Student: The target is a PilZ domain-containing protein from Myxococcia, with this sequence: MVKLRLDSGEEAEARNFDGVVLTVSSPRAFAPGAPIHFSTTADGDTRNFEGRTIGSKRVDAAHFEVRLRLVNLRRADRELLAGRLGN

The starting design is a 90-residue minibinder: QFFREFSEKEEKLLSRLHKKHLKPFGKEAVAVAESGSASAKKSFLKKLKKRLSKFPSKKDVKLLIKQYYYMFGEDPELEKIFKKLAKRFQ

Here is the predicted structure of the unmutated complex.
């Protein structure tokens, strides 16, 4: 489980990462094709990410499953996500 | 399985299409999805159908329909609208 902070200040949760596509449980939906920015904290440091939203699907009253493709992902950040999400 | 049907090239194209041609529709789609309102979804899909009918490229419309199908799911009215739009280019 990896906690994310959206640009809105809301928390989201990374659920899966296959090396390219990140799946996120989010309290809000994102427009198809829209850029999405978020951060996570690792060892006291804030790490920033950018992606392109593939789509958002409501999965219950409070959550959307948001698929996004990460862009300009640095190797260290890819390894961080892969390590924390069990891949 | 559905999550892996867009290539990186296709995702970049979809992003460009939304930015250049569908910016107000992307924002409205979010509001509709967050509301959970069936009547708002129906109204939005009618507007989307009209906007997509103006696109000259069958390929672009097909990709957009596939993306919005992911967002709104299997709904008989949604499927009917997307099927009719896809037929326009045959």
């Amino acid at each position: 489980m990896v906690k994310l902070r959206l640009d809105s200040g809301e928390e989201a949760e990374a659920r899966n990462f296959d090396g390219v596509v990140l799946t996120v449980s989010s309290p809000r939906a994102f427009a198809p094709g829209a850029p999405i920015h978020f951060s996570t904290t690792a060892d006291g440091d804030t790490r920033n990410f950018e992606g392109r939203t593939i789509g958002s699907k409501r999965v219950d009253a409070a959550h959307f499953e948001v698929r996004l493709r990460l862009v300009n992902l640095r190797r260290a950040d890819r390894e961080l996500l892969a390590g924390r999400l069990g891949n | 399985q559905f999550f892996r049907e867009f290539s990186e090239k296709e995702e970049k194209l979809l992003s460009r299409l939304h930015k250049k041609h569908l910016k107000p529709f992307g924002k409205e789609a979010v509001a509709v999805a967050e509301s959970g309102s069936a009547s708002a979804k129906k109204s939005f899909l009618k507007k989307l159908k009209k906007r997509l009918s103006k696109f000259p490229s069958k390929k672009d419309v097909k990709l957009l329909i596939k993306q919005y199908y992911y967002m709104f799911g299997e709904d008989p009215e949604l499927e009917k609208i997307f099927k009719k739009l896809a037929k326009r280019f045959q």

How does it sit on the target?

Tutor: The structures and all changes in binding here come from computation, not measurement. The binder lays its first and third helices against the target's strands and a loop running from R28 to P32. From the first helix, H18, V30 and E34 meet that loop, while E11 pairs with target R69. From the third, Q67, Y70 and M71 lie along the target strand around S56. Binder F3 and F6, in the N-terminal loop, reach target R67 and I54 respectively.

Student: Binder F3 rests against target R67. What does F3N do?

Tutor: Predicted affinity stays about the same, so the starting design remains the running best. The asparagine finds no lasting contact, which suggests that the ring's contact with the arginine contributes little.

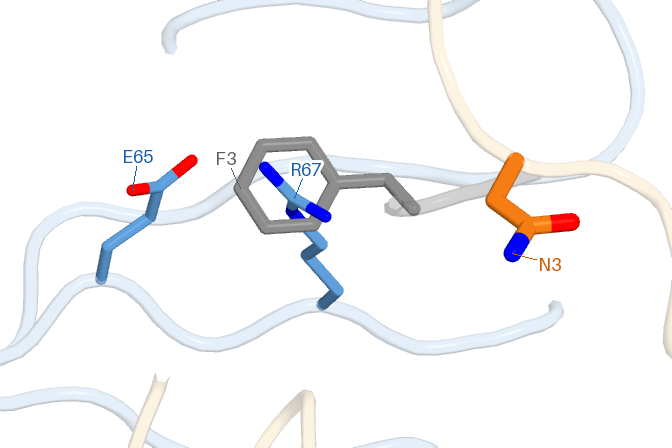
Binder mutation F3N near target E65 and R67, with the old side chain gray, the new one orange and target residues blue. Only one of the repeated predictions is pictured each time, with dashes for its possible hydrogen bonds; the description keeps to bonds found in a majority of the models.

Student: Binder A33, in the first helix, hydrogen-bonds through its backbone to target R58. What about A33W?

Tutor: It is predicted to impair binding and is dropped. The design has no reliable placement on the target, so its contacts are unknown. Where the backbone comes this close, there may be too little room for tryptophan.

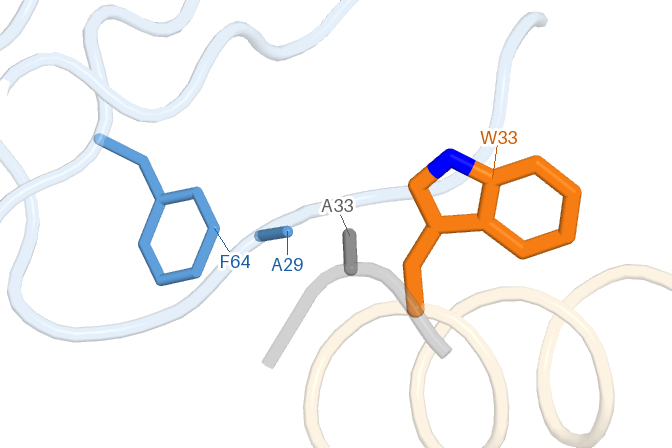
Binder mutation A33W, with target A29 and F64.

Student: In the third helix, binder M71 touches target P32 and S56. How does M71E fare?

Tutor: This design is a poorer predicted binder and is set aside. Its bound position is uncertain. A plausible cause is the cost of taking a charged group out of water and into a site that held a nonpolar side chain.

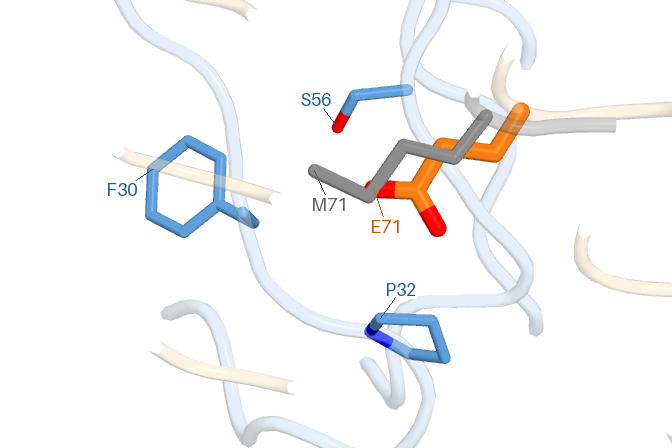
Binder mutation M71E beside target F30, P32 and S56.

Student: Binder E34 forms a salt bridge with target R28, hydrogen-bonds to the target's A29 backbone and R58, and touches its F64. What happens with E34V?

Tutor: The modelled interaction gets weaker, so glutamate stays. No dependable arrangement emerges. Valine is probably too short for this site, and its side chain cannot hydrogen-bond to the target loop.

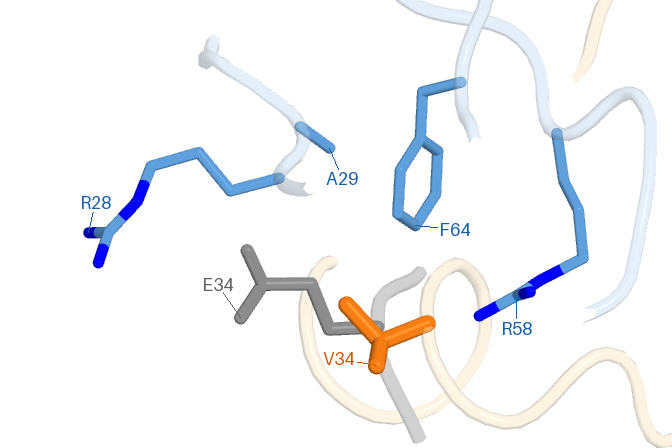
Binder mutation E34V, with target R28, A29, R58 and F64.

Student: Back at binder M71, against target P32 and S56, what does M71L give?

Tutor: Predicted affinity rises sharply, and this design becomes the running best. Leucine lies against target S56 and F64, and the binder shifts. Binder F2 gains contact with target N16 and T23, while binder R4 comes near the like-charged target R67. Binder E11 loses its contact and salt bridge with target R69, and binder E34 its backbone hydrogen bond to target R58. The compact, branched leucine likely fits well beside the target's aromatic ring, though the gain may also reflect the wider rearrangement.

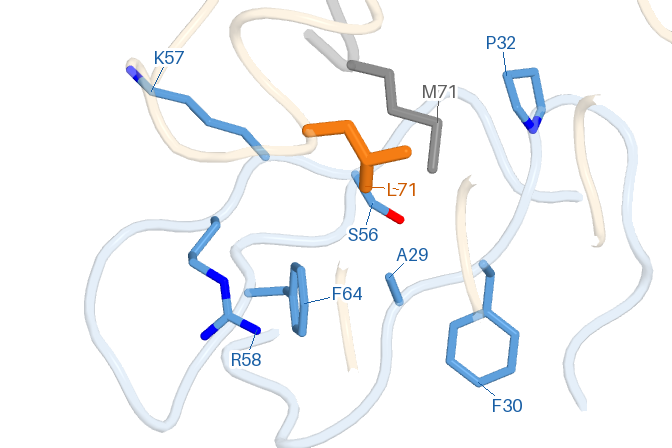
Binder mutation M71L, with target residues including P32, S56 and F64.

Student: With L71 in place, binder S15 in the first helix only grazes target P32 and G33. What about S15E?

Tutor: It is predicted to improve binding, so the running best now carries M71L and S15E. The glutamate rests on target I54 and forms a salt bridge with target R69. Its extra length apparently lets it cover a nonpolar surface and reach a complementary charge.

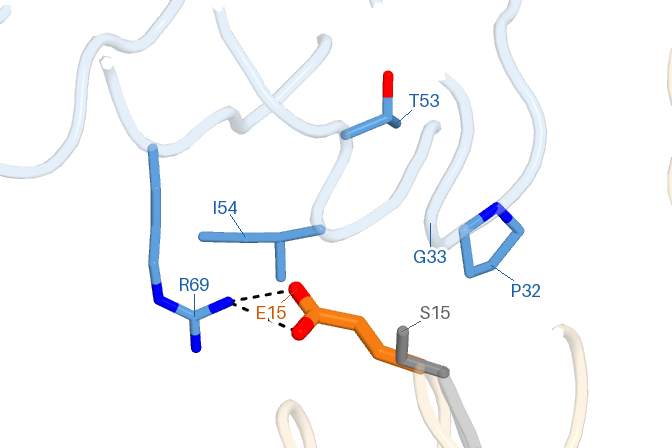
Binder mutation S15E near target P32, G33, I54 and R69.

Student: Binder G73, in a loop after the third helix, makes glancing contact with target R58. How does G73W fare?

Tutor: It is predicted to diminish binding greatly and is not kept. Tryptophan does lie against target R58, but binder E15 loses its contact with target I54. Glycine may allow a turn that a bulky residue strains, so a new contact could cost more than it brings.

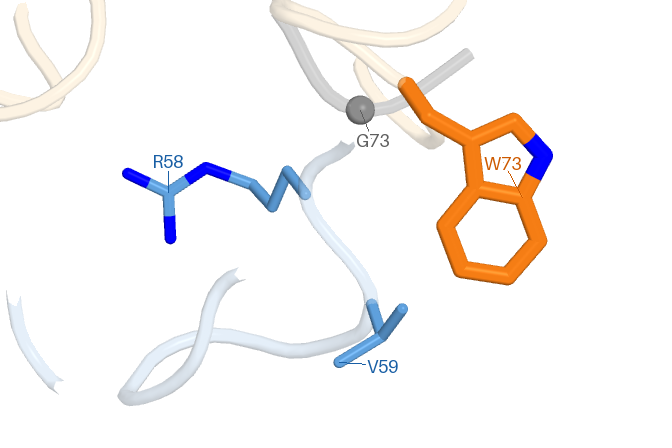
Binder mutation G73W beside target R58 and V59.

Student: Binder L71 sits against target S56 and F64. What does L71A do?

Tutor: The modelled interaction gets much weaker, and leucine stays. The binder can no longer be placed reliably. Alanine's single methyl group presumably leaves empty the space that leucine fills.

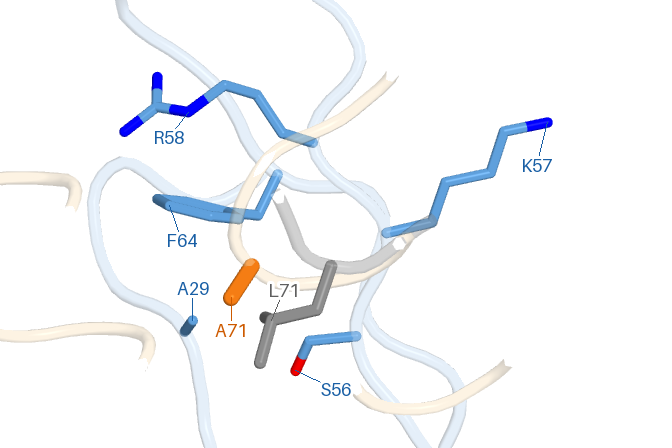
Binder mutation L71A, laid onto the earlier design's pose, near target S56 and F64.

Student: Binder E15 touches target I54 and pairs with target R69. And E15K?

Tutor: Predicted affinity falls steeply, so E15 is retained. There is no trustworthy bound structure to inspect, but lysine would bring a positive charge toward the arginine. Since lysine is also long, glutamate's advantage over serine probably depends on charge as well as reach.

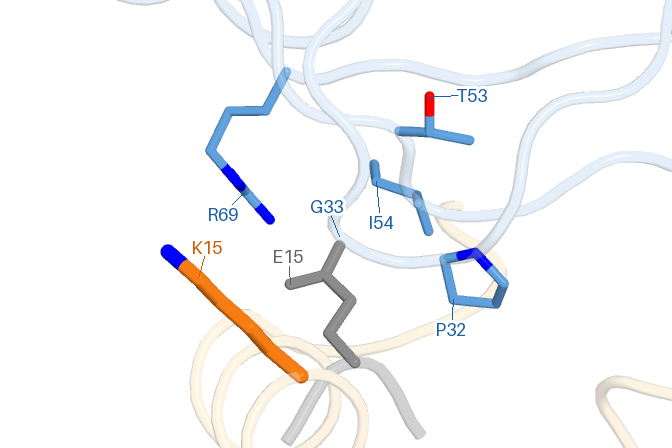
Binder mutation E15K, with target P32, G33, I54 and R69.

Student: In the running best, binder E11 lies on target I54 and forms a salt bridge with target R67. What happens with E11M?

Tutor: The design is a far poorer predicted binder and is discarded. How it would dock is unclear. Methionine could offer nonpolar contact to the isoleucine but cannot form a salt bridge, which suggests that the negative charge matters here too.

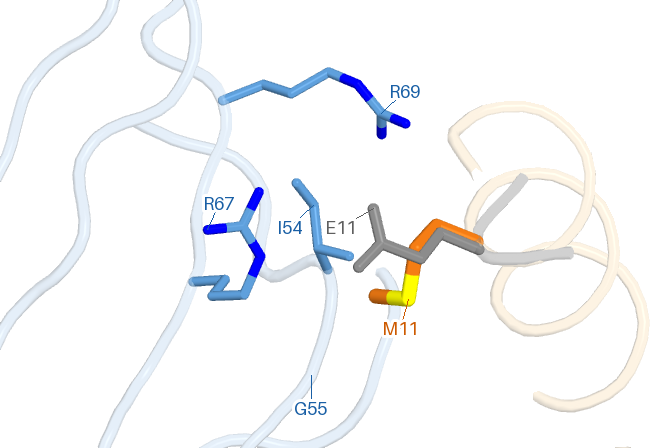
Binder mutation E11M, laid onto the earlier design's pose, near target I54, R67 and R69.

Student: Binder E34 now touches target R28 and F64, keeping its salt bridge and its hydrogen bond to the target's A29 backbone. What about E34I?

Tutor: It is predicted to impair binding severely, leaving the running best unchanged. As with valine, no convincing pose appears. Both residues lack a polar tip, and both branch close to the backbone, which tends to suit helices less well. Either feature could contribute.

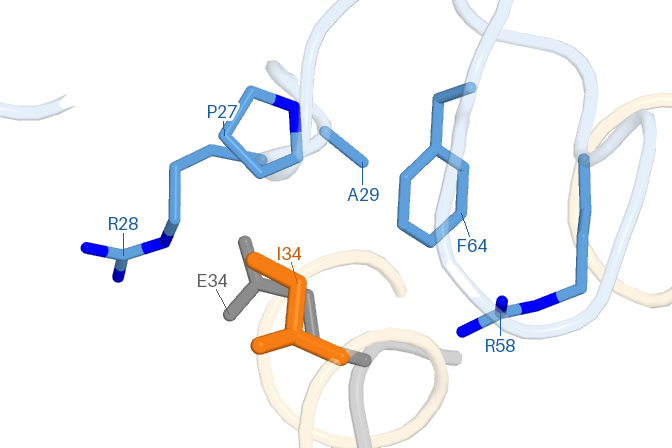
Binder mutation E34I, laid onto the earlier design's pose, near target R28, A29 and F64.

Student: What does L71F do at the binder position facing target S56 and F64?

Tutor: Predicted affinity falls a long way, so leucine is kept. Phenylalanine touches target A29 and S56 but no longer target F64. The broad, rigid ring seems unable to settle where leucine does, so being hydrophobic is probably not enough.

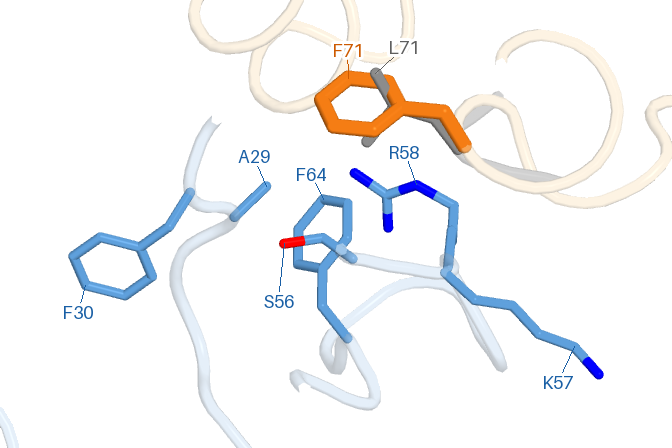
Binder mutation L71F, with target residues including A29, S56 and F64.

Student: And L71M, which swaps the leucine on target S56 and F64 for the original methionine, this time with binder E15 present?

Tutor: The modelled interaction gets far weaker, and the reversal is dropped. Methionine touches target P32 and S56, with a hydrogen bond between its backbone and that of S56, and the binder shifts again. Binder F6 returns to target I54, and binder E11 switches from target R67 to R69. Binder E15 comes off target I54, and binder Y70 loses a backbone hydrogen bond with target R58. This supports the idea that position 71 sets how the whole binder sits.

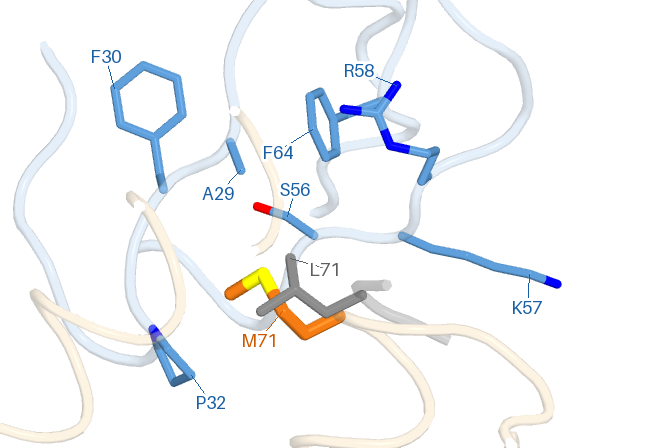
Binder mutation L71M, with target residues including P32, S56 and F64.

Student: Binder Q67, in the third helix, only brushes target P32, I54 and G55. What does Q67W give?

Tutor: A much poorer predicted binder, so glutamine stays. The design has no well-defined position on the target. Light contact need not mean spare room, and tryptophan may wedge the helix away from the strand.

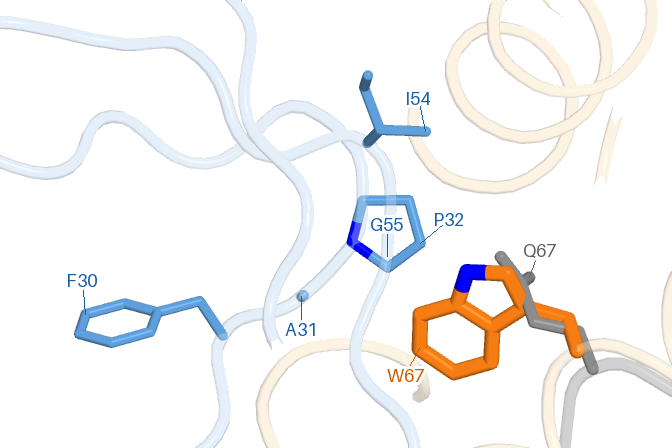
Binder mutation Q67W, laid onto the earlier design's pose, near target P32, I54 and G55.

Student: Binder E34 pairs with target R28, touches target F64 and bonds to the target's A29 backbone. How does E34Q fare?

Tutor: Predicted binding is essentially unchanged, and the running best keeps glutamate. Glutamine gives up the salt bridge but still lies against target R28 and F64 and hydrogen-bonds to the backbone of target A29. Taken with valine and isoleucine, this suggests that shape and hydrogen bonding matter more here than charge.

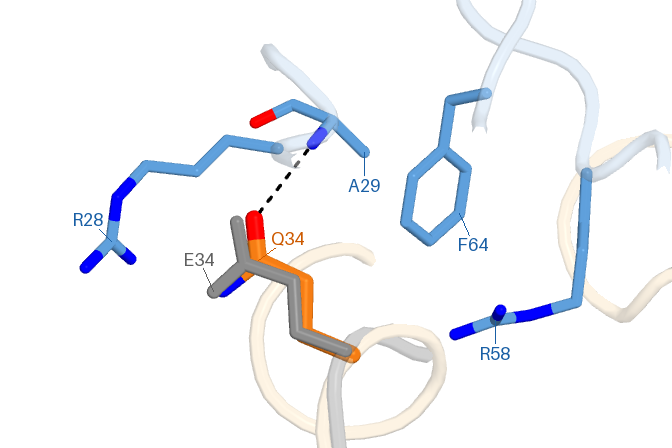
Binder mutation E34Q beside target R28, A29, R58 and F64.

Student: Binder F2, in the N-terminal loop, touches target N16 and T23. What about F2Y?

Tutor: The modelled interaction is about as strong as before, and the mutation is not carried forward. Tyrosine contacts target T23, E65 and R67, with a hydrogen bond to the arginine, but leaves target N16. Binder E5 also comes near the like-charged target E65. The gains and losses may simply cancel.

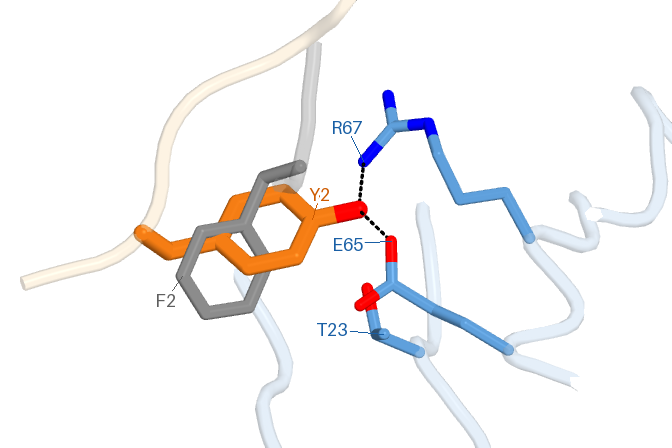
Binder mutation F2Y, with the old binder laid onto the new pose, near target T23, E65 and R67.

Student: Binder F3 still rests on target R67. What does F3E do?

Tutor: Predicted affinity holds roughly level, so F3 stays. The glutamate forms no salt bridge with target R67 and only skims target E65, which binder E5 also approaches. As with asparagine, losing the ring seems to cost little.

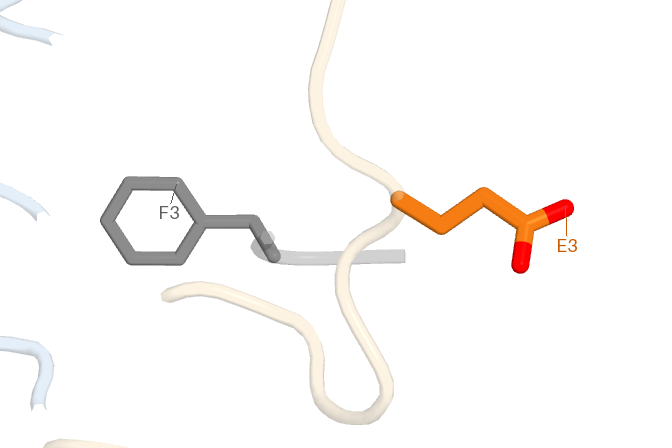
Binder mutation F3E, with the old binder laid onto the new pose.

Student: Binder H18, in the first helix, lies against target P32. What happens with H18V?

Tutor: It is predicted to diminish binding markedly, and histidine is retained. The bound arrangement becomes uncertain. A flat ring often sits well against proline, and the shorter valine probably cannot supply that surface.

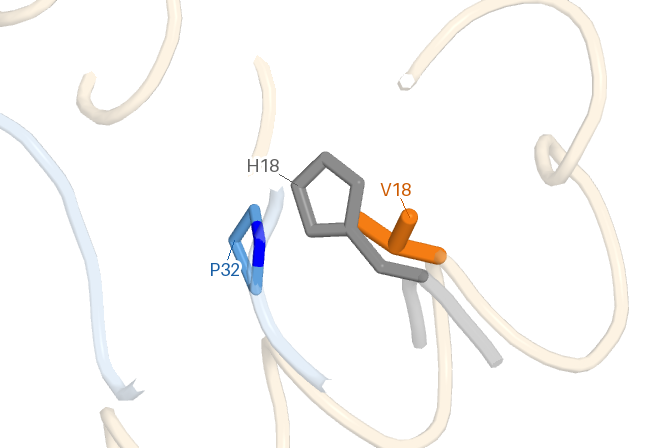
Binder mutation H18V beside target P32.

Student: Which design comes out best overall?

Tutor: The one with M71L and S15E, a far better predicted binder than the start, with a confidently modelled interface. Its sequence is: QFFREFSEKEEKLLERLHKKHLKPFGKEAVAVAESGSASAKKSFLKKLKKRLSKFPSKKDVKLLIKQYYYLFGEDPELEKIFKKLAKRFQ

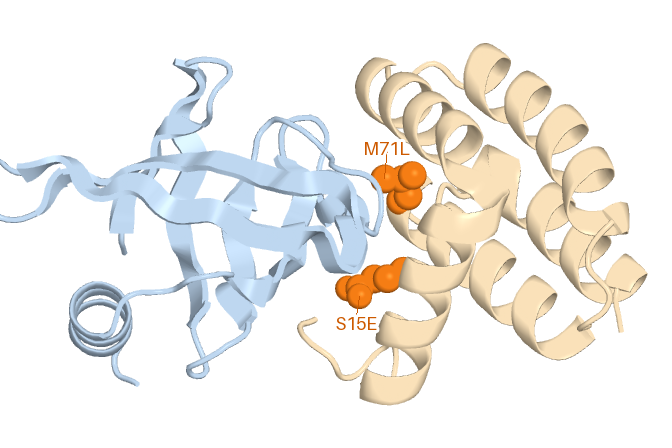
The whole final complex, with the target pale blue, the binder pale orange and the side chains from S15E and M71L as orange spheres.

Student: So what does this target want from a binder?

Tutor: The predictions favor leucine at binder position 71, against target S56 and F64, over the smaller alanine, the aromatic phenylalanine, the flexible methionine or the charged glutamate. They favor glutamates at binder positions 11 and 15, lying over target I54 and pairing with target R67 and R69. Along the target loop, they favor histidine at binder position 18, against target P32, and a long polar side chain at binder position 34, either glutamate or glutamine, that can hydrogen-bond to the backbone of target A29.

Binder E5, V30 and Y70 also contact the target, though their preferences are untested, while binder positions 2 and 3 tolerate the substitutions tried. On the binder, the predictions argue against tryptophan at 33, 67 or 73, lysine at 15, methionine at 11, valine at 18, and valine or isoleucine at 34.